Target, a DUF1579 domain-containing protein: MKRLALLVPVIAMVTLTAQPSRANEGVFLRSLAGAWAGTGTVKVRTDARPIKVRCRFESTANTSSLDLNGKCTGLILISRAINSHLVSGGHSRYTGTYTGAGTGVAGLMGTRRGDAIYLEVRWAKNVNGDRSAQMILQKIGDDGLKLSTKDVDPKSGKLVTTSEINLRRSAPR

Starting design, a 66-residue minibinder: DPDFEVDEDKLRAMRDPGELARFVEYSLRPEGWNEDEALDLLEVLDYLGKNQEVAKAAVERVKAEQ

Structure prediction before any mutation:
């Protein structure tokens, strides 16, 4: 009758099975922690030839954020520092910042799908006729990480891959 | 490879043609000449607004030492 307190335990039991989506993102982000090294290509402009680069990165993560910091060297004497900070906002949403030589501080916003984070980059100033580009951070198994960028070529209006960096962990697990 | 590195912003600010020529000559390894590395260097220097005649002349001097 009005003392059906037995229904309260059932309701409470259902609510205890829910998990916050931020815990799943923390597992993913921590899986990216460590040291990374590899090679790839970069275009200094959307219509330039690809330049071979060698990169090293270090990453640290906690339950809701990732710092990925490194350096790419295209020639023995010319290098660019790269620093990024990503924060999970729940439901696989991400925000953050990105910096590199000559670009100022850019904003990052996007989502994770599977093992990849898809980001829109908002530059501090116009680059290639607008303030946006695309960035993808993709985990490949336990020991692989691919970073890529795409930008619109102002002459053709087509999306062009402007960088692709293939990284492996620098130490075995 | 060795960690000889120059920040590209410092290169962008470089104004002296003699300094540019010396940088090109120091950047390229005469013992291990690589045409693709020389072309990549010229492409980056062009992107940074550096005088291409000065840079190309320096490249040719290094090439001639091979």
């Amino acid at each position: 009758m009005k003392r059906l307190a037995l229904l309260v335990p059932v309701i409470a039991m259902v609510t205890l099975t829910a998990q916050p989506s931020r815990a799943n993102e923390g597992v993913f982000l921590r899986s990216l922690a460590g040291a990374w090294a590899g090679t790839g290509t970069v275009k200094v402009r959307t219509d330039a030839r690809p330049i071979k680069v060698r990169c090293r990165f270090e990453s640290t993560a906690n339950t809701s954020s990732l710092d990925l910091n490194g350096k790419c060297t295209g020639l023995i004497l010319i290098s660019r520092a790269i620093n990024s900070h990503l924060v999970s906002g729940g439901h696989s949403r991400y925000t953050g910042t990105y910096t590199g030589a000559g670009t100022g501080v850019a904003g990052l916003m996007g989502t994770r799908r599977g093992d990849a984070i898809y980001l829109e980059v908002r530059w501090a100033k116009n680059v290639n006729g607008d303030r946006s580009a695309q960035m993808i951070l993709q985990k490949i198994g336990d020991d692989g990480l691919k970073l890529s960028t795409k930008d619109v070529d102002p002459k053709s209006g087509k999306l062009v891959t402007t960088s692709e960096i293939n990284l492996r962990r620098s130490a075995p697990r | 490879d060795p960690d000889f590195e120059v920040d590209e912003d410092k290169l962008r600010a470089m104004r002296d043609p003699g300094e540019l020529a010396r940088f090109v000559e120091y950047s390229l390894r005469p013992e291990g000449w690589n045409e693709d590395e020389a072309l990549d260097l010229l492409e980056v220097l062009d992107y940074l607004g550096k005088n291409q005649e000065v840079a190309k002349a320096a490249v040719e001097r290094v090439k001639a030492e091979q």

The site centres on a hydrophobic stretch of the target, Leu75 to Ile78, flanked by its basic Arg45, Arg49, Lys71 and Arg80. The binder's N-terminal loop pairs with the backbone of target Leu77 and Ser79, and three helices supply further contacts. All structures and binding effects here are computed predictions, not measurements.

## Candidate 1

Asp1→Met/Tyr26→Trp replaces the binder's first residue, which grazes target Ile76, and a helix 2 residue that grazes target Leu77. Note on this pair: predicted binding goes down. No reliable pose emerges, so contacts cannot explain the loss. The starting design remains the incumbent.

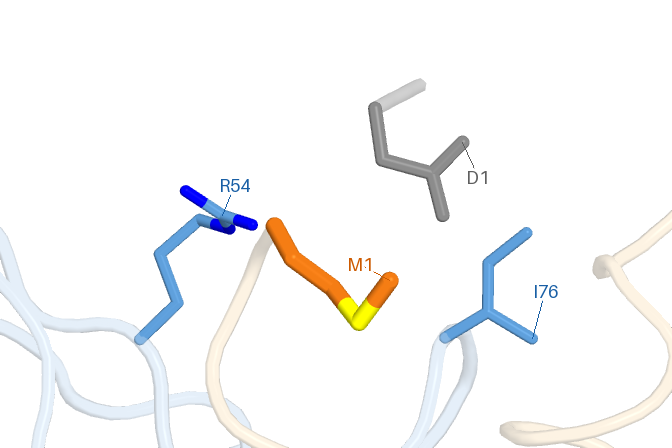
Asp1→Met, laid onto the earlier pose, near target Arg54 and Ile76, with the old side chain gray, the new one orange and target residues blue. These views use one predicted model apiece and draw its polar contacts as dashes; some don't hold up in repeat predictions, and the text doesn't count them.

## Candidate 2

In Tyr26→Ile/Glu37→Phe, the tyrosine skims target Leu77, and the helix 3 glutamate hardly reaches target Leu75. The annotation reads: probably a far better binder.

Phe37 packs against target Leu75 and Ile76, Ile26 stays marginal, and binder Glu43 picks up target Ala48. Trading a charge for a ring beside hydrophobic residues is the likely benefit, though neither replacement is tested alone. Both carry forward.

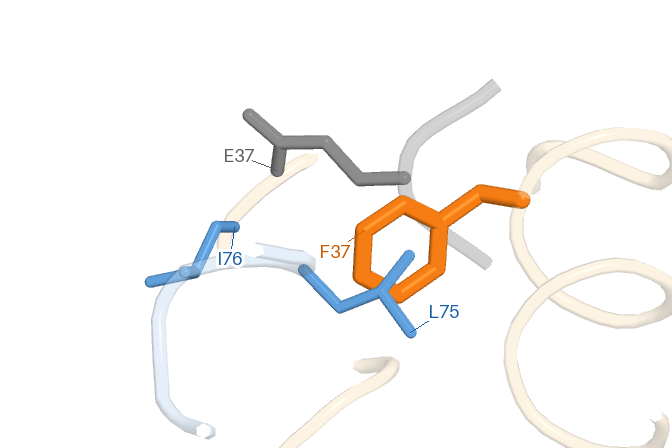
Glu37→Phe with target Leu75 and Ile76.

## Candidate 3

Ser27→Phe/Asp40→Gln alters a serine brushing target Leu77 and an aspartate that salt-bridges target Arg49 and rests on its Ile51. This yields a binder predicted to grip far less firmly than the incumbent.

The model cannot place it with confidence. Phenylalanine may crowd position 27, and glutamine lacks the charge for a salt bridge. Neither is kept.

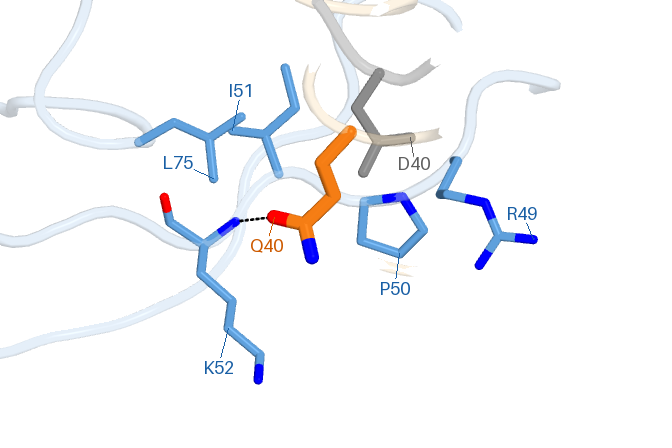
Asp40→Gln with target Arg49, Ile51 and Leu75.

## Candidate 4

Phe4→Gln/Val44→Glu changes a loop residue lightly touching target Leu77 and a helix 3 valine seated on target Ile51 and Leu75. Note on these replacements: computed binding falls steeply.

There is no dependable pose, but burying a carboxylate against hydrophobic side chains is a plausible cost. The incumbent stands.

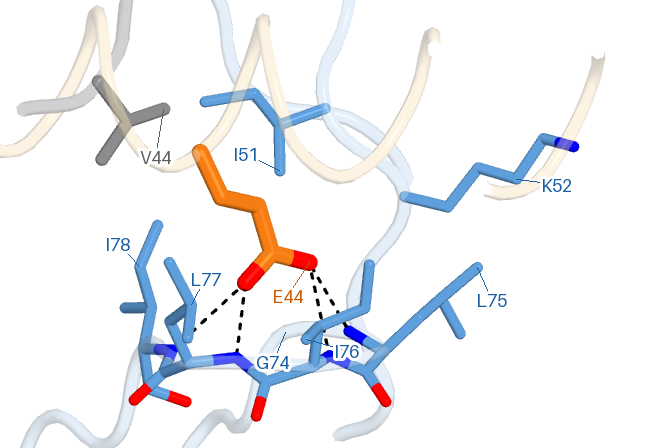
Binder Val44→Glu with target Ile51, Leu75 and Ile78.

## Candidate 5

Phe4→Ala/Asp7→Ser trims two loop residues with faint contacts, the first to target Leu77 and the second to target Ser79 and Ala81. The prediction marks this as probably a better binder.

Ala4 now sits against target Leu77, while Ser7 only skims target Ser79. Smaller side chains may let the loop settle closer. The pair joins the incumbent.

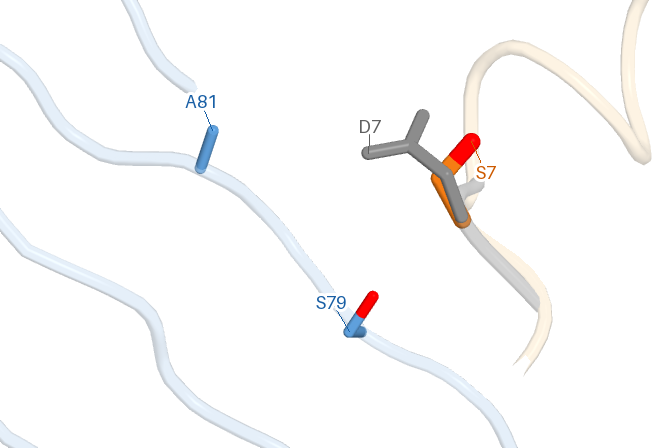
Asp7→Ser with target Ser79 and Ala81.

## Candidate 6

Glu31→Gln/Glu43→Leu neutralizes acids lying against target Ile76 and Ala48, respectively. The resulting binder is expected to hold about as firmly as the incumbent, which stays.

Leu43 adds target Val44, but Gln31 loosens from target Ile76, binder Asp36 leaves target Arg49, and binder Arg12 nears the like-charged target Arg80. Gains and losses may cancel.

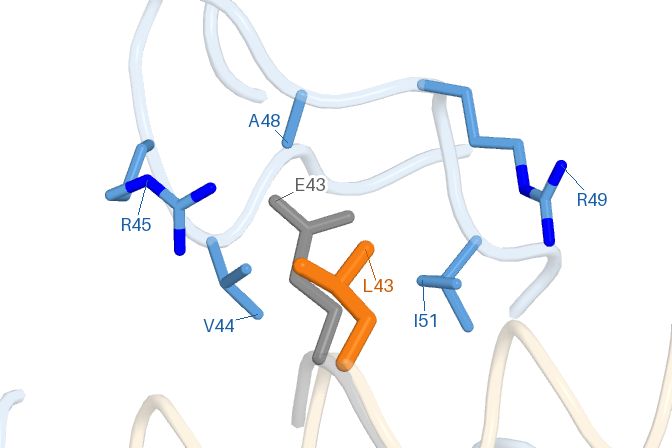
Glu43→Leu with target Val44, Arg45 and Ala48.

## Candidate 7

Phe23→Val/Lys50→Ala replaces a helix 2 ring covering target Leu77 and Ile78 and a loop lysine with no lasting target contact. Note on the pair: modelled binding goes up.

Val23 keeps only target Leu77, while binder Val6 gains packing with target Leu77 and Ile78, and binder Glu5 with target Lys71. Removing the ring may make room for the N-terminal loop, although losing a positive charge could also suit this basic site. Both are retained.

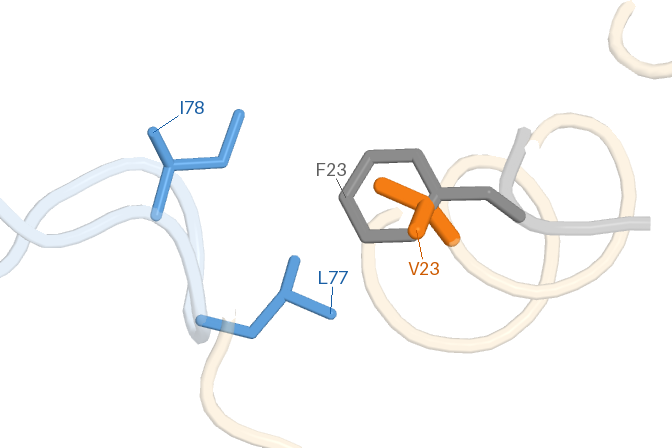
Phe23→Val with target Leu77 and Ile78.

## Candidate 8

In Phe37→Arg/Val44→Ile, the ring lies on target Leu75 and Ile76, and the binder's valine meets target Val44, Ile51 and Leu75. The computed annotation: probably a worse binder.

Ile44 keeps the same partners, whereas Arg37 scarcely reaches target Leu75. Lost hydrophobic cover at position 37 seems the likelier cause. The incumbent is unchanged.

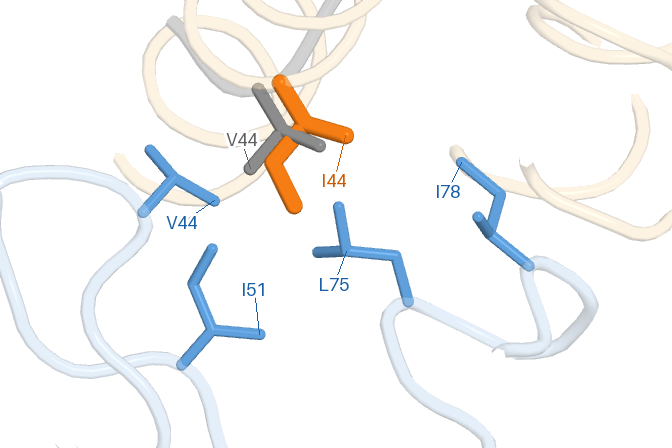
Binder Val44→Ile with target Val44, Ile51, Leu75 and Ile78.

## Candidate 9

Asp9→Thr/Asp36→Trp removes a helix 1 acid grazing target Gly102 and a helix 3 acid resting against target Arg49. This yields a binder with a much weaker predicted grip, and it is set aside.

Thr9 has no stable partner, and Trp36 only brushes target Arg49. Helix 2 gains contacts, but binder Phe37 loses target Leu75 and Ile76, and binder Val6 loses its packing with target Ile78. The bulky indole may shift the binder off these anchors.

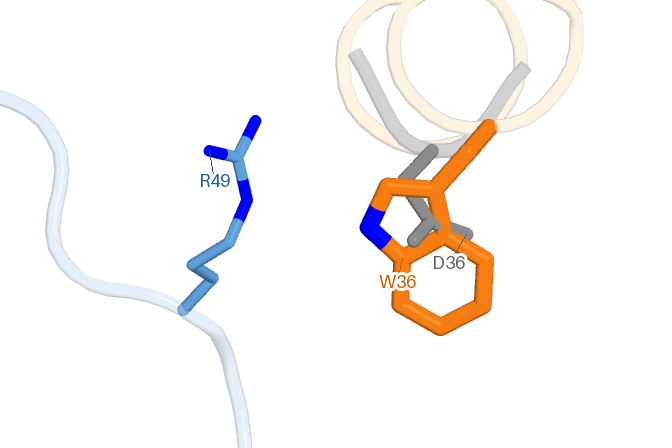
Asp36→Trp with target Arg49, the old binder laid onto the new pose.

## Candidate 10

Ala4→Val/Ser27→Ala changes an alanine now only skimming target Leu77 and a serine hydrogen-bonded to the backbone of target Leu75. Note on both: predicted binding roughly stays put.

Val4 remains peripheral, Ala27 trades the hydrogen bond for light contact with target Leu75 to Leu77, and binder Glu5 loses its bond to target Thr73. Neither bond appears essential. The incumbent stays.

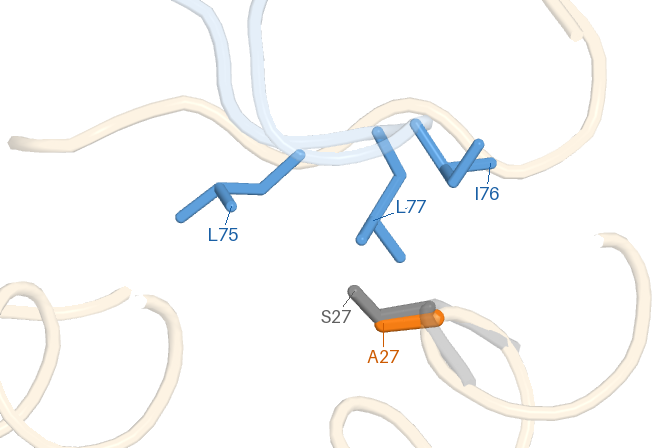
Ser27→Ala with target Leu75, Ile76 and Leu77.

## Candidate 11

Pro30→Arg/Asp40→Ser replaces a helix 2 proline with no regular target partner and the aspartate that pairs with target Arg49 and touches its Ile51. The model's annotation: probably a better binder.

Arg30 lies against target Ile76, presumably through its aliphatic stem. Ser40 gives up the salt bridge, but binder Leu39 now meets target Arg49, and binder Glu43 hydrogen-bonds to that arginine's backbone. These contacts may outweigh the lost charge pair. Both replacements carry forward.

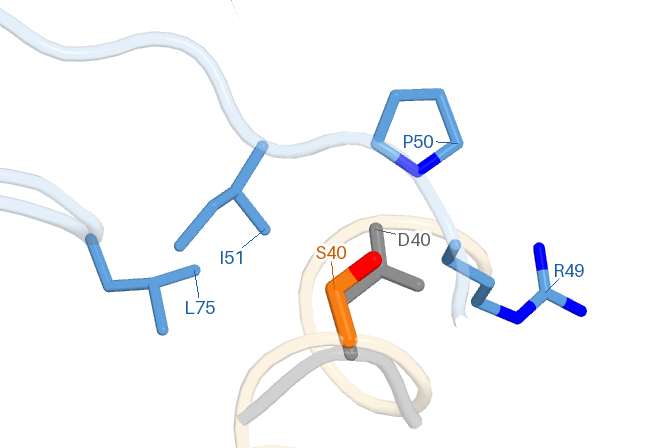
Asp40→Ser with target Arg49, Pro50, Ile51 and Leu75.

## Candidate 12

In Glu8→Lys/Tyr47→Arg, the glutamate salt-bridges target Arg80 and shares a backbone hydrogen bond with target Ser79, while the tyrosine leans on target Val44 and Arg45. The result is expected to grip far less firmly than the incumbent.

No trustworthy pose is found. Both new positive charges would face target arginines, suggesting repulsion. Neither is adopted.

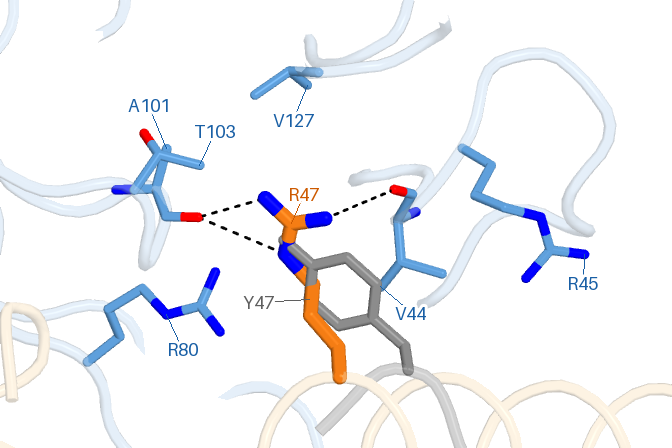
Tyr47→Arg with target Val44, Arg45 and Arg80.

## Candidate 13

Ile26→Leu/Ser40→Trp alters an isoleucine now packed against target Leu77 and a serine loosely bordered by target Arg49, Pro50, Ile51 and Leu75. Note on this combination: predicted binding drops sharply.

The pose is uncertain. Tryptophan may be too large for that space, though a cost from leucine cannot be excluded. The incumbent holds.

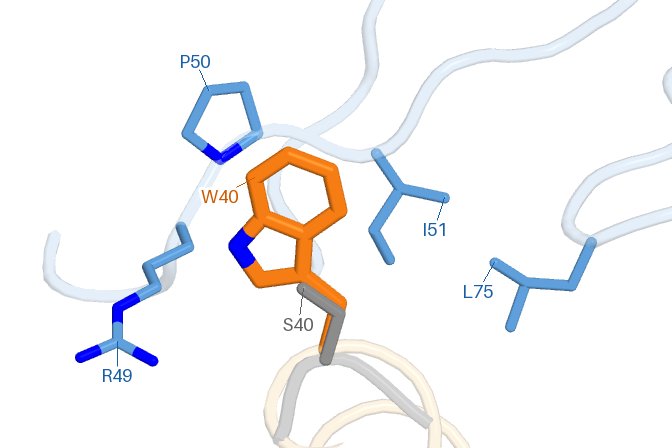
Ser40→Trp with target Arg49, Pro50, Ile51 and Leu75.

## Candidate 14

Glu5→Ala/Leu39→Phe replaces a glutamate that salt-bridges target Lys71, hydrogen-bonds to its Thr73 and touches its Ser79, plus a leucine resting on target Arg49. The predicted verdict: probably a worse binder.

Phe39 keeps its partner and Ala5 meets target Leu77, but the polar links disappear and binder Val6 slips off target Ile78. These losses seem to outweigh new contacts at binder Val44 and Tyr47. The pair is dropped.

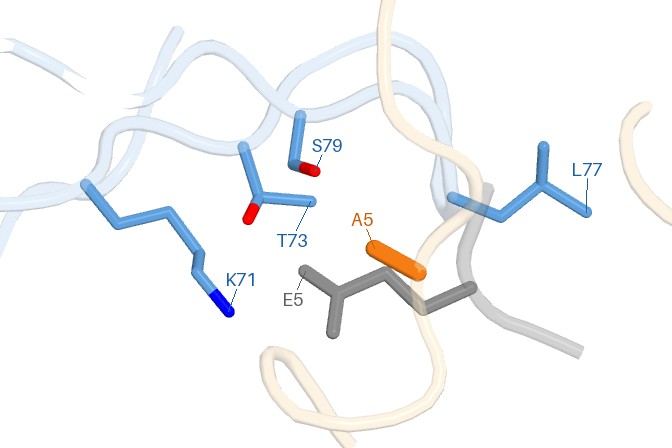
Glu5→Ala with target Lys71, Thr73, Leu77 and Ser79.

## Candidate 15

Arg29→Lys/Leu39→Asp changes a helix 2 arginine without persistent target contact and the leucine beside target Arg49. This yields a binder modelled to grip about as firmly as the incumbent, which remains.

Lys29 stays free, Asp39 salt-bridges target Arg49, and binder Tyr47 bonds to the backbone of target Ala101. The cost of stripping water from these groups may offset the gain.

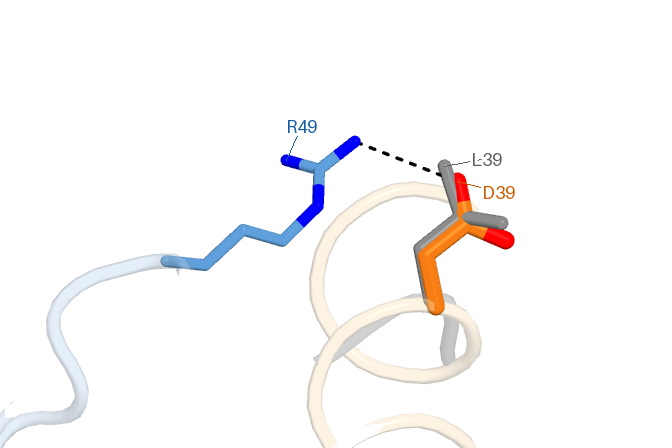
Leu39→Asp with target Arg49.

## Candidate 16

Ser7→Ala/Val44→Ser replaces a loop serine grazing target Ser79 and the binder valine seated on target Ile51 and Leu75. Note on the pair: computed binding goes far down.

No convincing pose results. As with glutamate, a polar residue at binder position 44 plausibly forfeits hydrophobic packing. Neither replacement is kept.

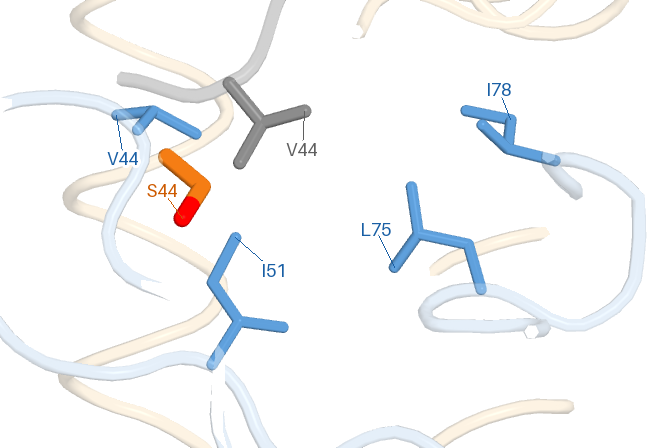
Binder Val44→Ser with target Val44, Ile51, Leu75 and Ile78.

## The design and the site

Candidate 11 is the best overall, predicted to bind far better than the start through a confidently modelled interface. It carries Phe4→Ala/Asp7→Ser/Phe23→Val/Tyr26→Ile/Pro30→Arg/Glu37→Phe/Asp40→Ser/Lys50→Ala.

Final sequence: DPDAEVSEDKLRAMRDPGELARVVEISLRREGWNEDFALSLLEVLDYLGANQEVAKAAVERVKAEQ

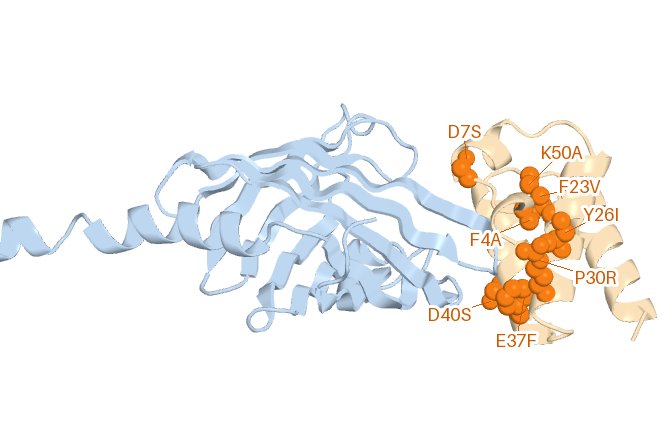
The final complex, with the target pale blue, the binder pale orange and side chains that differ from the start as orange spheres.

Because replacements come in pairs, preferences at single positions are inferences. The predictions favor hydrophobic cover over target Ile51 and Leu75 to Ile78: an aromatic ring at binder position 37, valine at 44, and aliphatic side chains at 11, 23, 26 and 41, with binder Arg30 reaching target Ile76. They also favor keeping binder Val6 and Glu8 backbone-paired with the target strand, with acids at binder positions 5 and 8 facing target Lys71 and Arg80.

Small residues suit binder positions 4, 7, 27 and 40, and a salt bridge from 39 or 40 appears optional. The predictions disfavor bulky rings at binder positions 27, 36 and 40, polar residues at 37 and 44, and positive charges at 8 and 47, opposite the target's arginines.